# Side-chain swaps in a minibinder against a mycobacterial protein

The target is a pyridoxamine 5'-phosphate oxidase N-terminal domain-containing protein from Mycobacteriaceae.

Target sequence: MKPSQLPAAEREFLFHHHVAAMLTVGADGRPKAAKMEPAIVDDQLLSIGHRHKVRTRRLRRDPRTTLFYDAPGPTWLAVEATVEILDTSDTPRQIVEFMRVRQCRPRGPLAWHGDNHSEAELDETDFISAMIAEGCLLYHFSIDKIYGNLSDPIS

Starting minibinder: VKPLSKKELEEAIDYLVQKSKANGRSVSRDEAEEIVLYYWERFGGNFSLLELLERIVDSFLRR

In silico complex, binder last:
Amino acid sequence: MKPSQLPAAEREFLFHHHVAAMLTVGADGRPKAAKMEPAIVDDQLLSIGHRHKVRTRRLRRDPRTTLFYDAPGPTWLAVEATVEILDTSDTPRQIVEFMRVRQCRPRGPLAWHGDNHSEAELDETDFISAMIAEGCLLYHFSIDKIYGNLSDPIS
Amino acid sequence: VKPLSKKELEEAIDYLVQKSKANGRSVSRDEAEEIVLYYWERFGGNFSLLELLERIVDSFLRR
């Protein structure tokens, strides 16, 4: 299911909320959790992953995930999804597009946050080099089920 | 997606310039126009202009 196929309230929620807990299934059956910042780009729900992290290996064996979004008050949303890992020669360009949408920077330098919490403004070439050096890839979330409590202002 | 009217675009630009200044990311009118048109082209088929402006302003609160 694509974001555009969701009911309006859920689609608007995902458009405006950028921080989720991402839950995956460990080899021992234990739920594993991490902070994730998904965004809608070109009618796809995407987030940045890293080729060599345990989470990516876990998803290759079991692509099931849940994104849990917490919001002020009683509001929350859960997205059950199947992850497609995008790691091709075109993926660095796709990540640049993702970041331009996320940062509202149609062109010019992009803000970079490295694994060591370093921060820099990098032109596109240097940004791509940094992503390749960190082994960045994309998670694409194919939405299977969505549920929660949407009550107060999305605006 | 339908093009924005001149009035809609100018109001969106004014809004974003003002909000960027208030949130620590000062954008010029030319930059604001570029951002509005970029979002409208990509999302205007699925979201209203107001929703896009709110999303853009949320990004100003980051970094």

Every structure and binding outcome here comes from computation, not measurement.

## F43L+E54A

Predicted affinity drops with F43L+E54A relative to the starting design, the first incumbent. Binder F43, in helix 2, rests against target F15, I40 and V101, while binder E54, in helix 3, only grazes target H16. Shrinking the hydrophobic side chain is the likelier cause, but the mutant yields no reliable structure to show it.

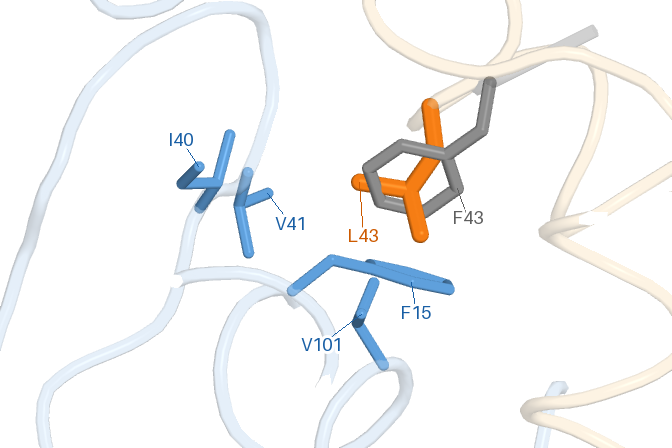
F43L beside target F15, I40 and V101, with the old side chain gray, the new one orange and target residues blue. In every panel, a dashed line is a polar contact in that particular model; some don't hold up in repeat predictions, and the text doesn't count them.

## Y38G+R42W

The model estimates that Y38G+R42W diminishes binding. In helix 2, binder Y38 hydrogen-bonds to target E97 and lies against R100, V101 and P106, while binder R42 forms salt bridges with target D42 and E97. Glycine removes the ring and tryptophan the charge. Either could matter, and the mutant's placement is uncertain.

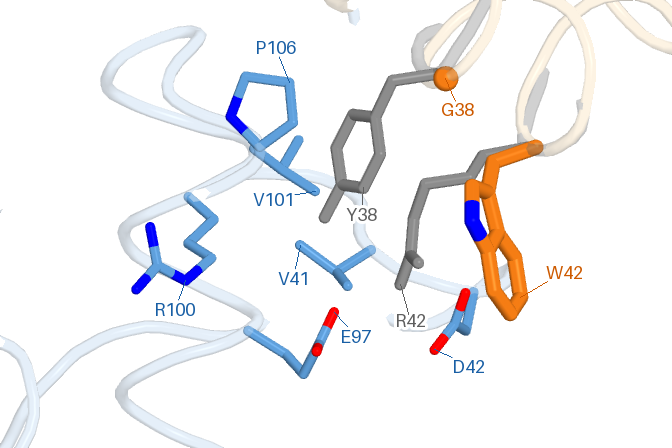
Y38G+R42W laid onto the incumbent's pose, near target D42, E97, R100, V101 and P106.

## R63H

The predicted binding call for R63H is no change. Neither arginine nor histidine makes a lasting target contact from the binder's C-terminus, so the incumbent stays.

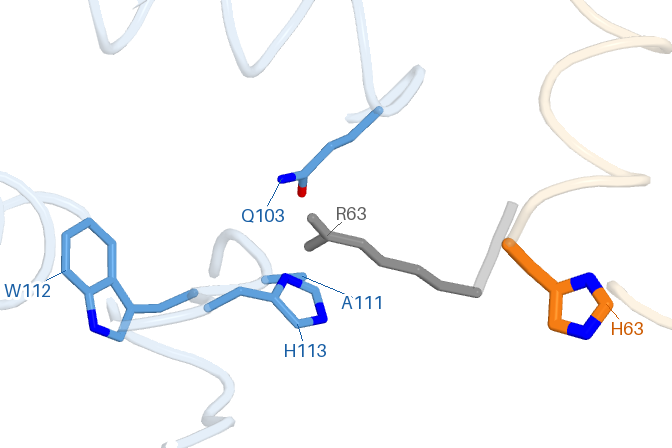
R63H with target Q103, A111, W112 and H113.

## R63T

With R63T in place, binding is expected to stay level with the incumbent. Threonine likewise finds no stable partner. Neighboring binder R62 gains a salt bridge to target E37, without evident benefit.

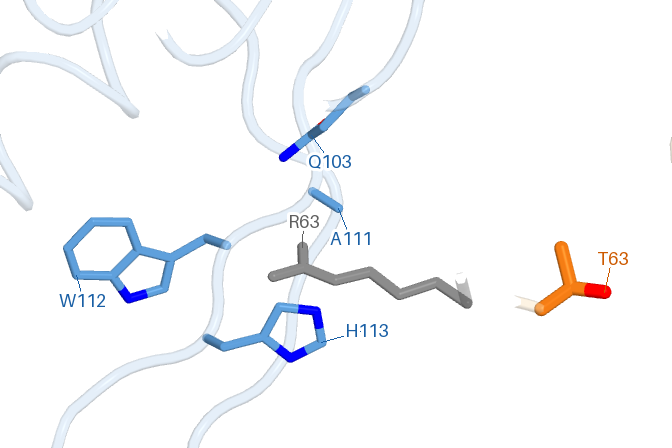
R63T with target Q103, A111, W112 and H113.

## F43I

Weaker binding is computed for F43I, and no dependable pose emerges. Isoleucine is still hydrophobic, so the patch formed by target F15, I40 and V101 probably needs the reach or flat face of phenylalanine as well.

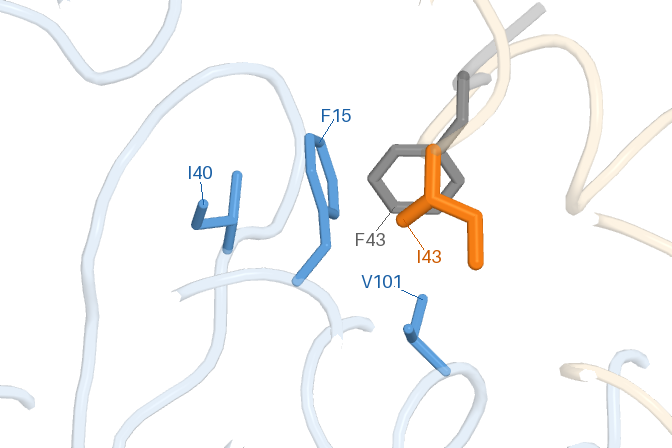
F43I beside target F15, I40 and V101.

## E51Y+L52F

Predicted affinity goes down with E51Y+L52F. In helix 3, binder E51 lies against the like-charged target E12, and binder L52 touches target F15. Removing the repulsion ought to help, which suggests that one or both new rings fit poorly, though their contacts cannot be assigned.

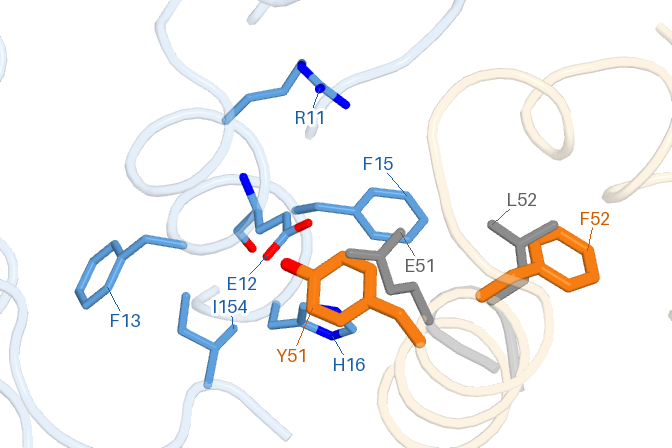
E51Y+L52F laid onto the incumbent's pose, near target R11, E12, F15 and H16.

## F43V

By the model's estimate, F43V reduces binding. This mutant also lacks a trustworthy pose. Valine is smaller than leucine or isoleucine, and all three results fit the idea that an aliphatic side chain cannot span target F15, I40 and V101 as the ring does.

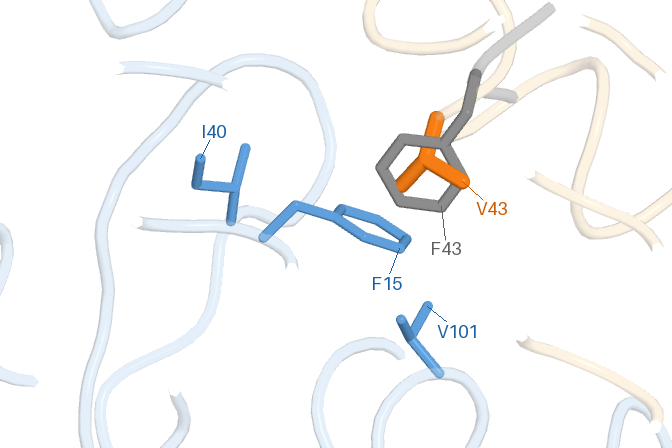
F43V beside target F15, I40 and V101.

## D58Y

For D58Y, the computed call is no change in binding. Binder D58, in helix 3, only brushes target H16 and H18, and tyrosine holds no persistent contact, so little appears to be lost or gained.

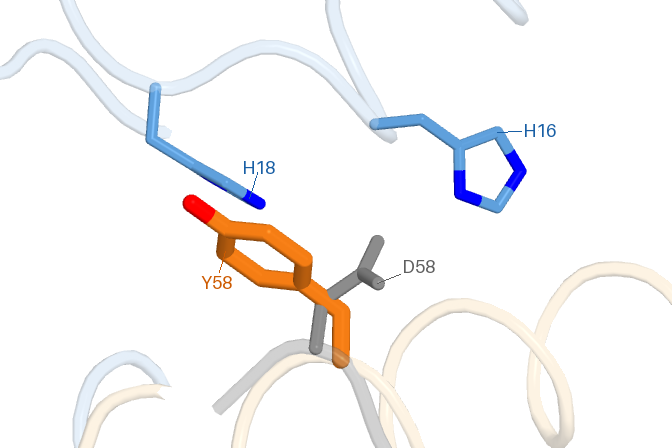
D58Y near target H16 and H18.

## Y38N

Once Y38N is made, binding is expected to fall below the incumbent's. The mutant cannot be placed with confidence. Asparagine can form hydrogen bonds, but is probably too short to reach target E97 or to cover R100, V101 and P106 as tyrosine does.

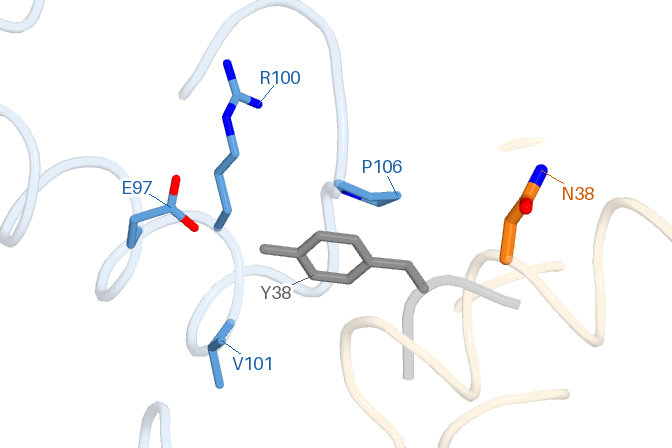
Y38N beside target E97, R100, V101 and P106.

## I35L+R42N

The computation gives weaker binding for I35L+R42N. Binder I35, in helix 2, leans on target P106, and leucine changes its branching. Asparagine cannot replace the salt bridges from binder R42 to target D42 and E97. With no reliable structure and neither swap tried alone, the cause stays open.

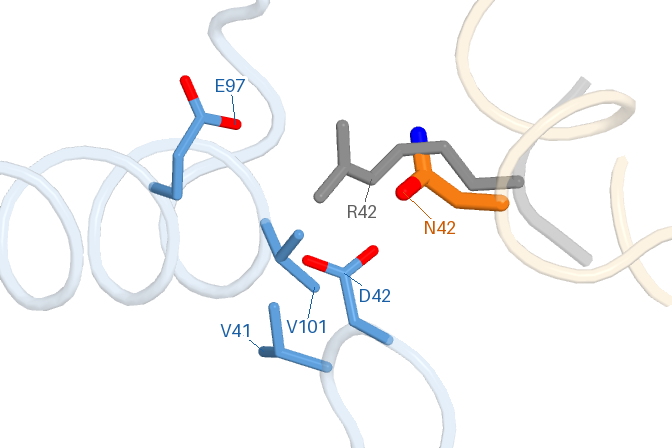
R42N near target V41, D42, E97 and V101.

## S59L+R62Y

Predicted affinity is flat for S59L+R62Y. Both original residues, late in helix 3, merely skim the target. Binder L59 now meets target H18, R102 and C104, while binder Y62 touches target H18, E37 and R102 and hydrogen-bonds to E37. The added contact brings no evident reward, and the starting design remains the incumbent.

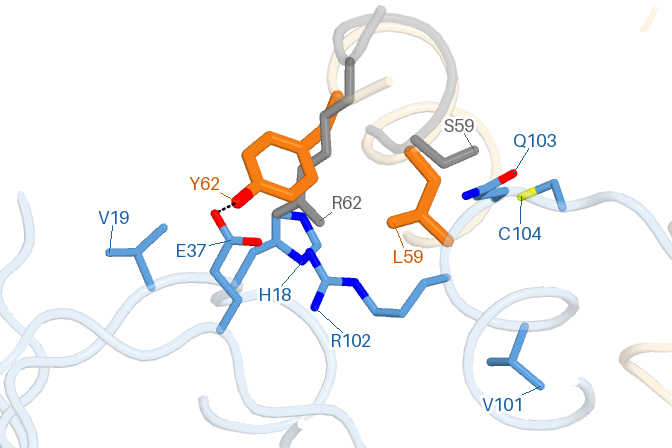
S59L+R62Y among target H18, E37, R102 and C104.

## R55Y

The model estimates that R55Y boosts binding greatly. Binder R55, in helix 3, lies along target F15, H16 and H18 and hydrogen-bonds to the F15 backbone. Tyrosine keeps contact with target F15, reaches V101 and hydrogen-bonds to the I40 backbone. It thus joins binder F43 on the hydrophobic patch, where a ring with a polar tip plausibly fits better than a flexible cation.

Elsewhere, binder I35, R42 and N46 gain packing against target C104, E97 and D43, respectively. Binder R25 loses its hydrogen bonds to the backbone of target Q103 and C104, but escapes the like charge of target R105. The mutant becomes the incumbent.

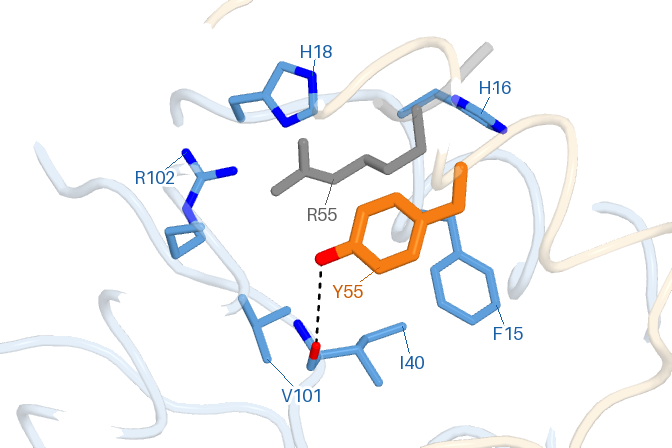
R55Y among target F15, H16, H18, I40 and V101.

## Y38F

The predicted call for Y38F is a large loss against the new incumbent. Both rings cover target R100, V101 and P106, and binder Y38 already lacks its earlier hydrogen bond to target E97, so local contacts do not explain the drop. More distant losses may contribute: binder E51 gives up a salt bridge to target R11, binder Y55 leaves target V101, and binder N46 leaves target D43.

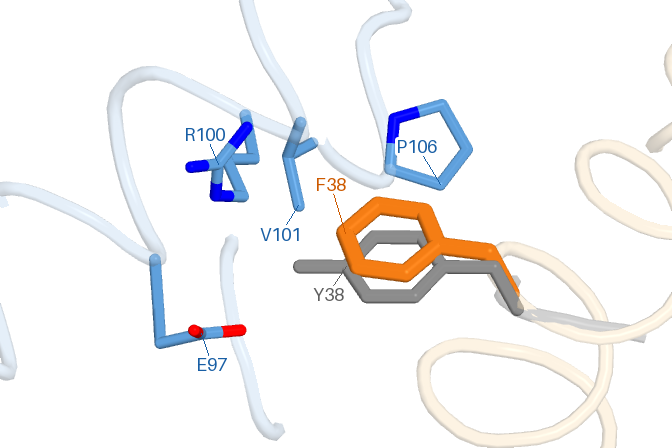
Y38F beside target E97, R100, V101 and P106.

## E54Y

With E54Y, binding is expected to decrease relative to the incumbent. Glutamate and tyrosine both just graze target H16, and tyrosine also brushes S155, so the cost may be indirect. Binder R62 loses its hydrogen bond and packing with target H18, and binder R63 approaches the like-charged target R105. Binder N46 trades contact with target D43 for a backbone hydrogen bond to target R11.

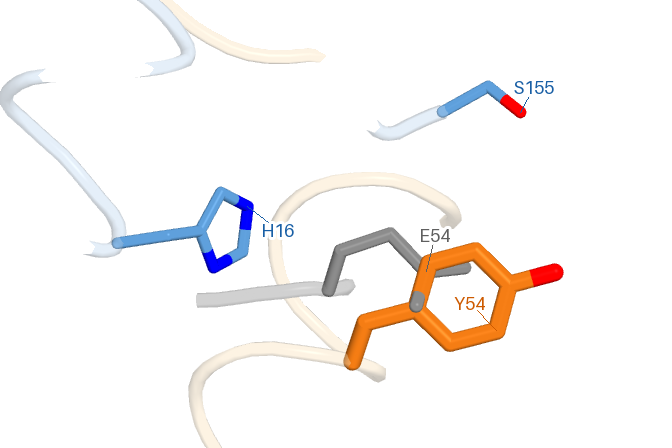
E54Y near target H16 and S155.

## Y38F+E51S

Tighter binding is computed for Y38F+E51S. Binder F38 keeps the packing against target R100, V101 and P106. At binder position 51, a salt bridge to target R11 gives way to serine's hydrogen bonds with target E12 and H16. Nearby, binder F47 gains contact with target E12, and binder N46 makes a backbone hydrogen bond to target R11, although binder R42 loses its salt bridge to target D42.

Since Y38F alone fares far worse, E51S accounts for the recovery, perhaps because a small neutral residue sits more easily beside the acidic target E12. Serine is untested alongside binder Y38, so whether phenylalanine adds anything is unknown. Both swaps join R55Y in the new incumbent.

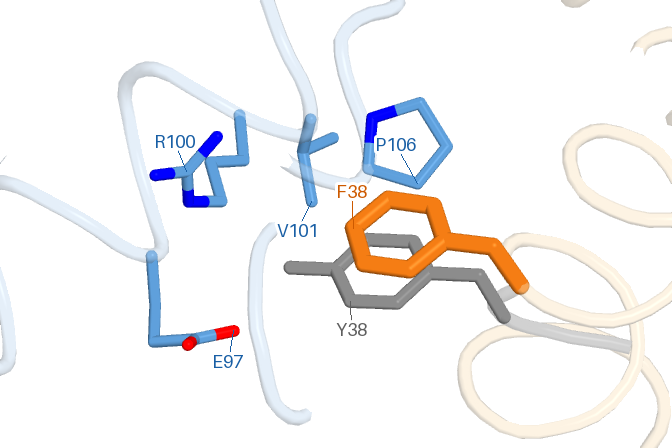
The Y38F swap of Y38F+E51S, beside target E97, R100, V101 and P106.

## E34D+E54K

Predicted affinity holds steady with E34D+E54K, and the incumbent stays. In helix 2, the shorter binder D34 keeps the salt bridge to target R107 but gives up packing against P106 and R107. Binder K54, despite its reversed charge, still only skims target H16. Binder R42 regains packing with target E97, possibly offsetting a small loss.

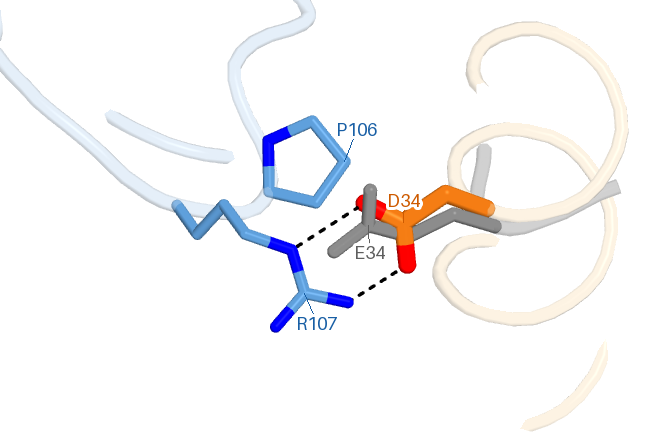
E34D beside target P106 and R107.

## R42H+F47R

The model estimates that R42H+F47R sharply diminishes binding. Binder H42 replaces a salt bridge to target E97 with hydrogen bonds to D42 and E97, and touches target D42 and V101. In the loop before helix 3, binder F47 covers target R11, E12 and F15, whereas arginine retains only the F15 packing and adds a salt bridge to E12.

Binder N46 and S51 also lose their hydrogen bonds to target R11 and E12, respectively. The new polar contacts apparently fail to compensate, though neither swap can be blamed alone.

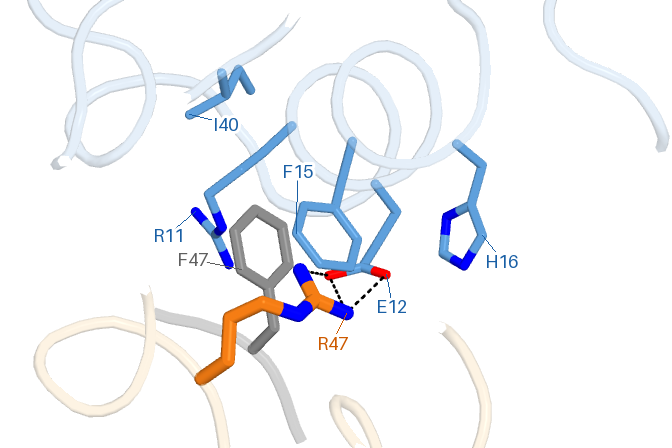
F47R beside target R11, E12, F15 and H16.

## Y38F+E51S+R55Y and what the target wants

The best design overall carries Y38F+E51S+R55Y. It is predicted to bind far better than the start, through a confidently modelled interface.

Final sequence: VKPLSKKELEEAIDYLVQKSKANGRSVSRDEAEEIVLFYWERFGGNFSLLSLLEYIVDSFLRR

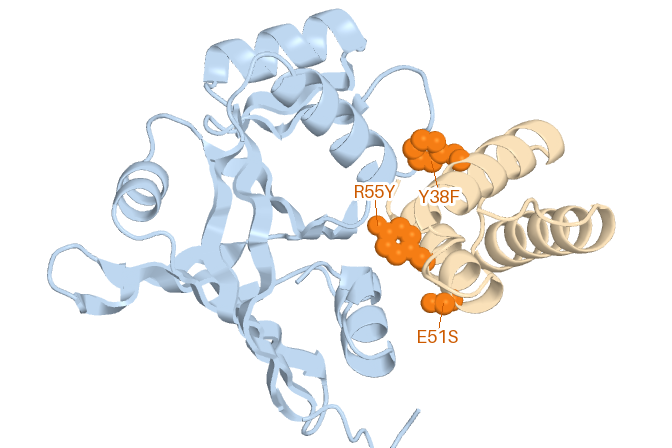
The whole final complex, with the target pale blue, the binder pale orange and the side chains changed by Y38F+E51S+R55Y as orange spheres.

The predictions favor aromatic side chains around target F15, I40 and V101. Binder position 43 prefers phenylalanine to smaller aliphatic residues, and position 55 strongly prefers tyrosine to arginine. In the final model, binder Y55 rests on target F15 and H18 and hydrogen-bonds to R102, so its ring against F15 may matter more than any particular hydrogen bond. Binder F47 and L52 also meet target F15 and seem worth keeping, though they are tested only in paired swaps.

At binder position 38, the models favor a ring over target R100, V101 and P106, with phenylalanine succeeding only alongside the small, polar binder S51. Around this core, binder I35 and Y39 contact target C104, while binder E34 and R42 supply opposite charges to target R107 and E97. Every mutant replacing R42 is predicted to bind more weakly, although each carries a second swap.

Swaps at peripheral binder positions 54, 58, 59, 62 and 63 bring no predicted gain, even when they add contacts. The predictions chiefly warn against trimming the central rings, and against assuming that a swap behaves the same alone as in combination.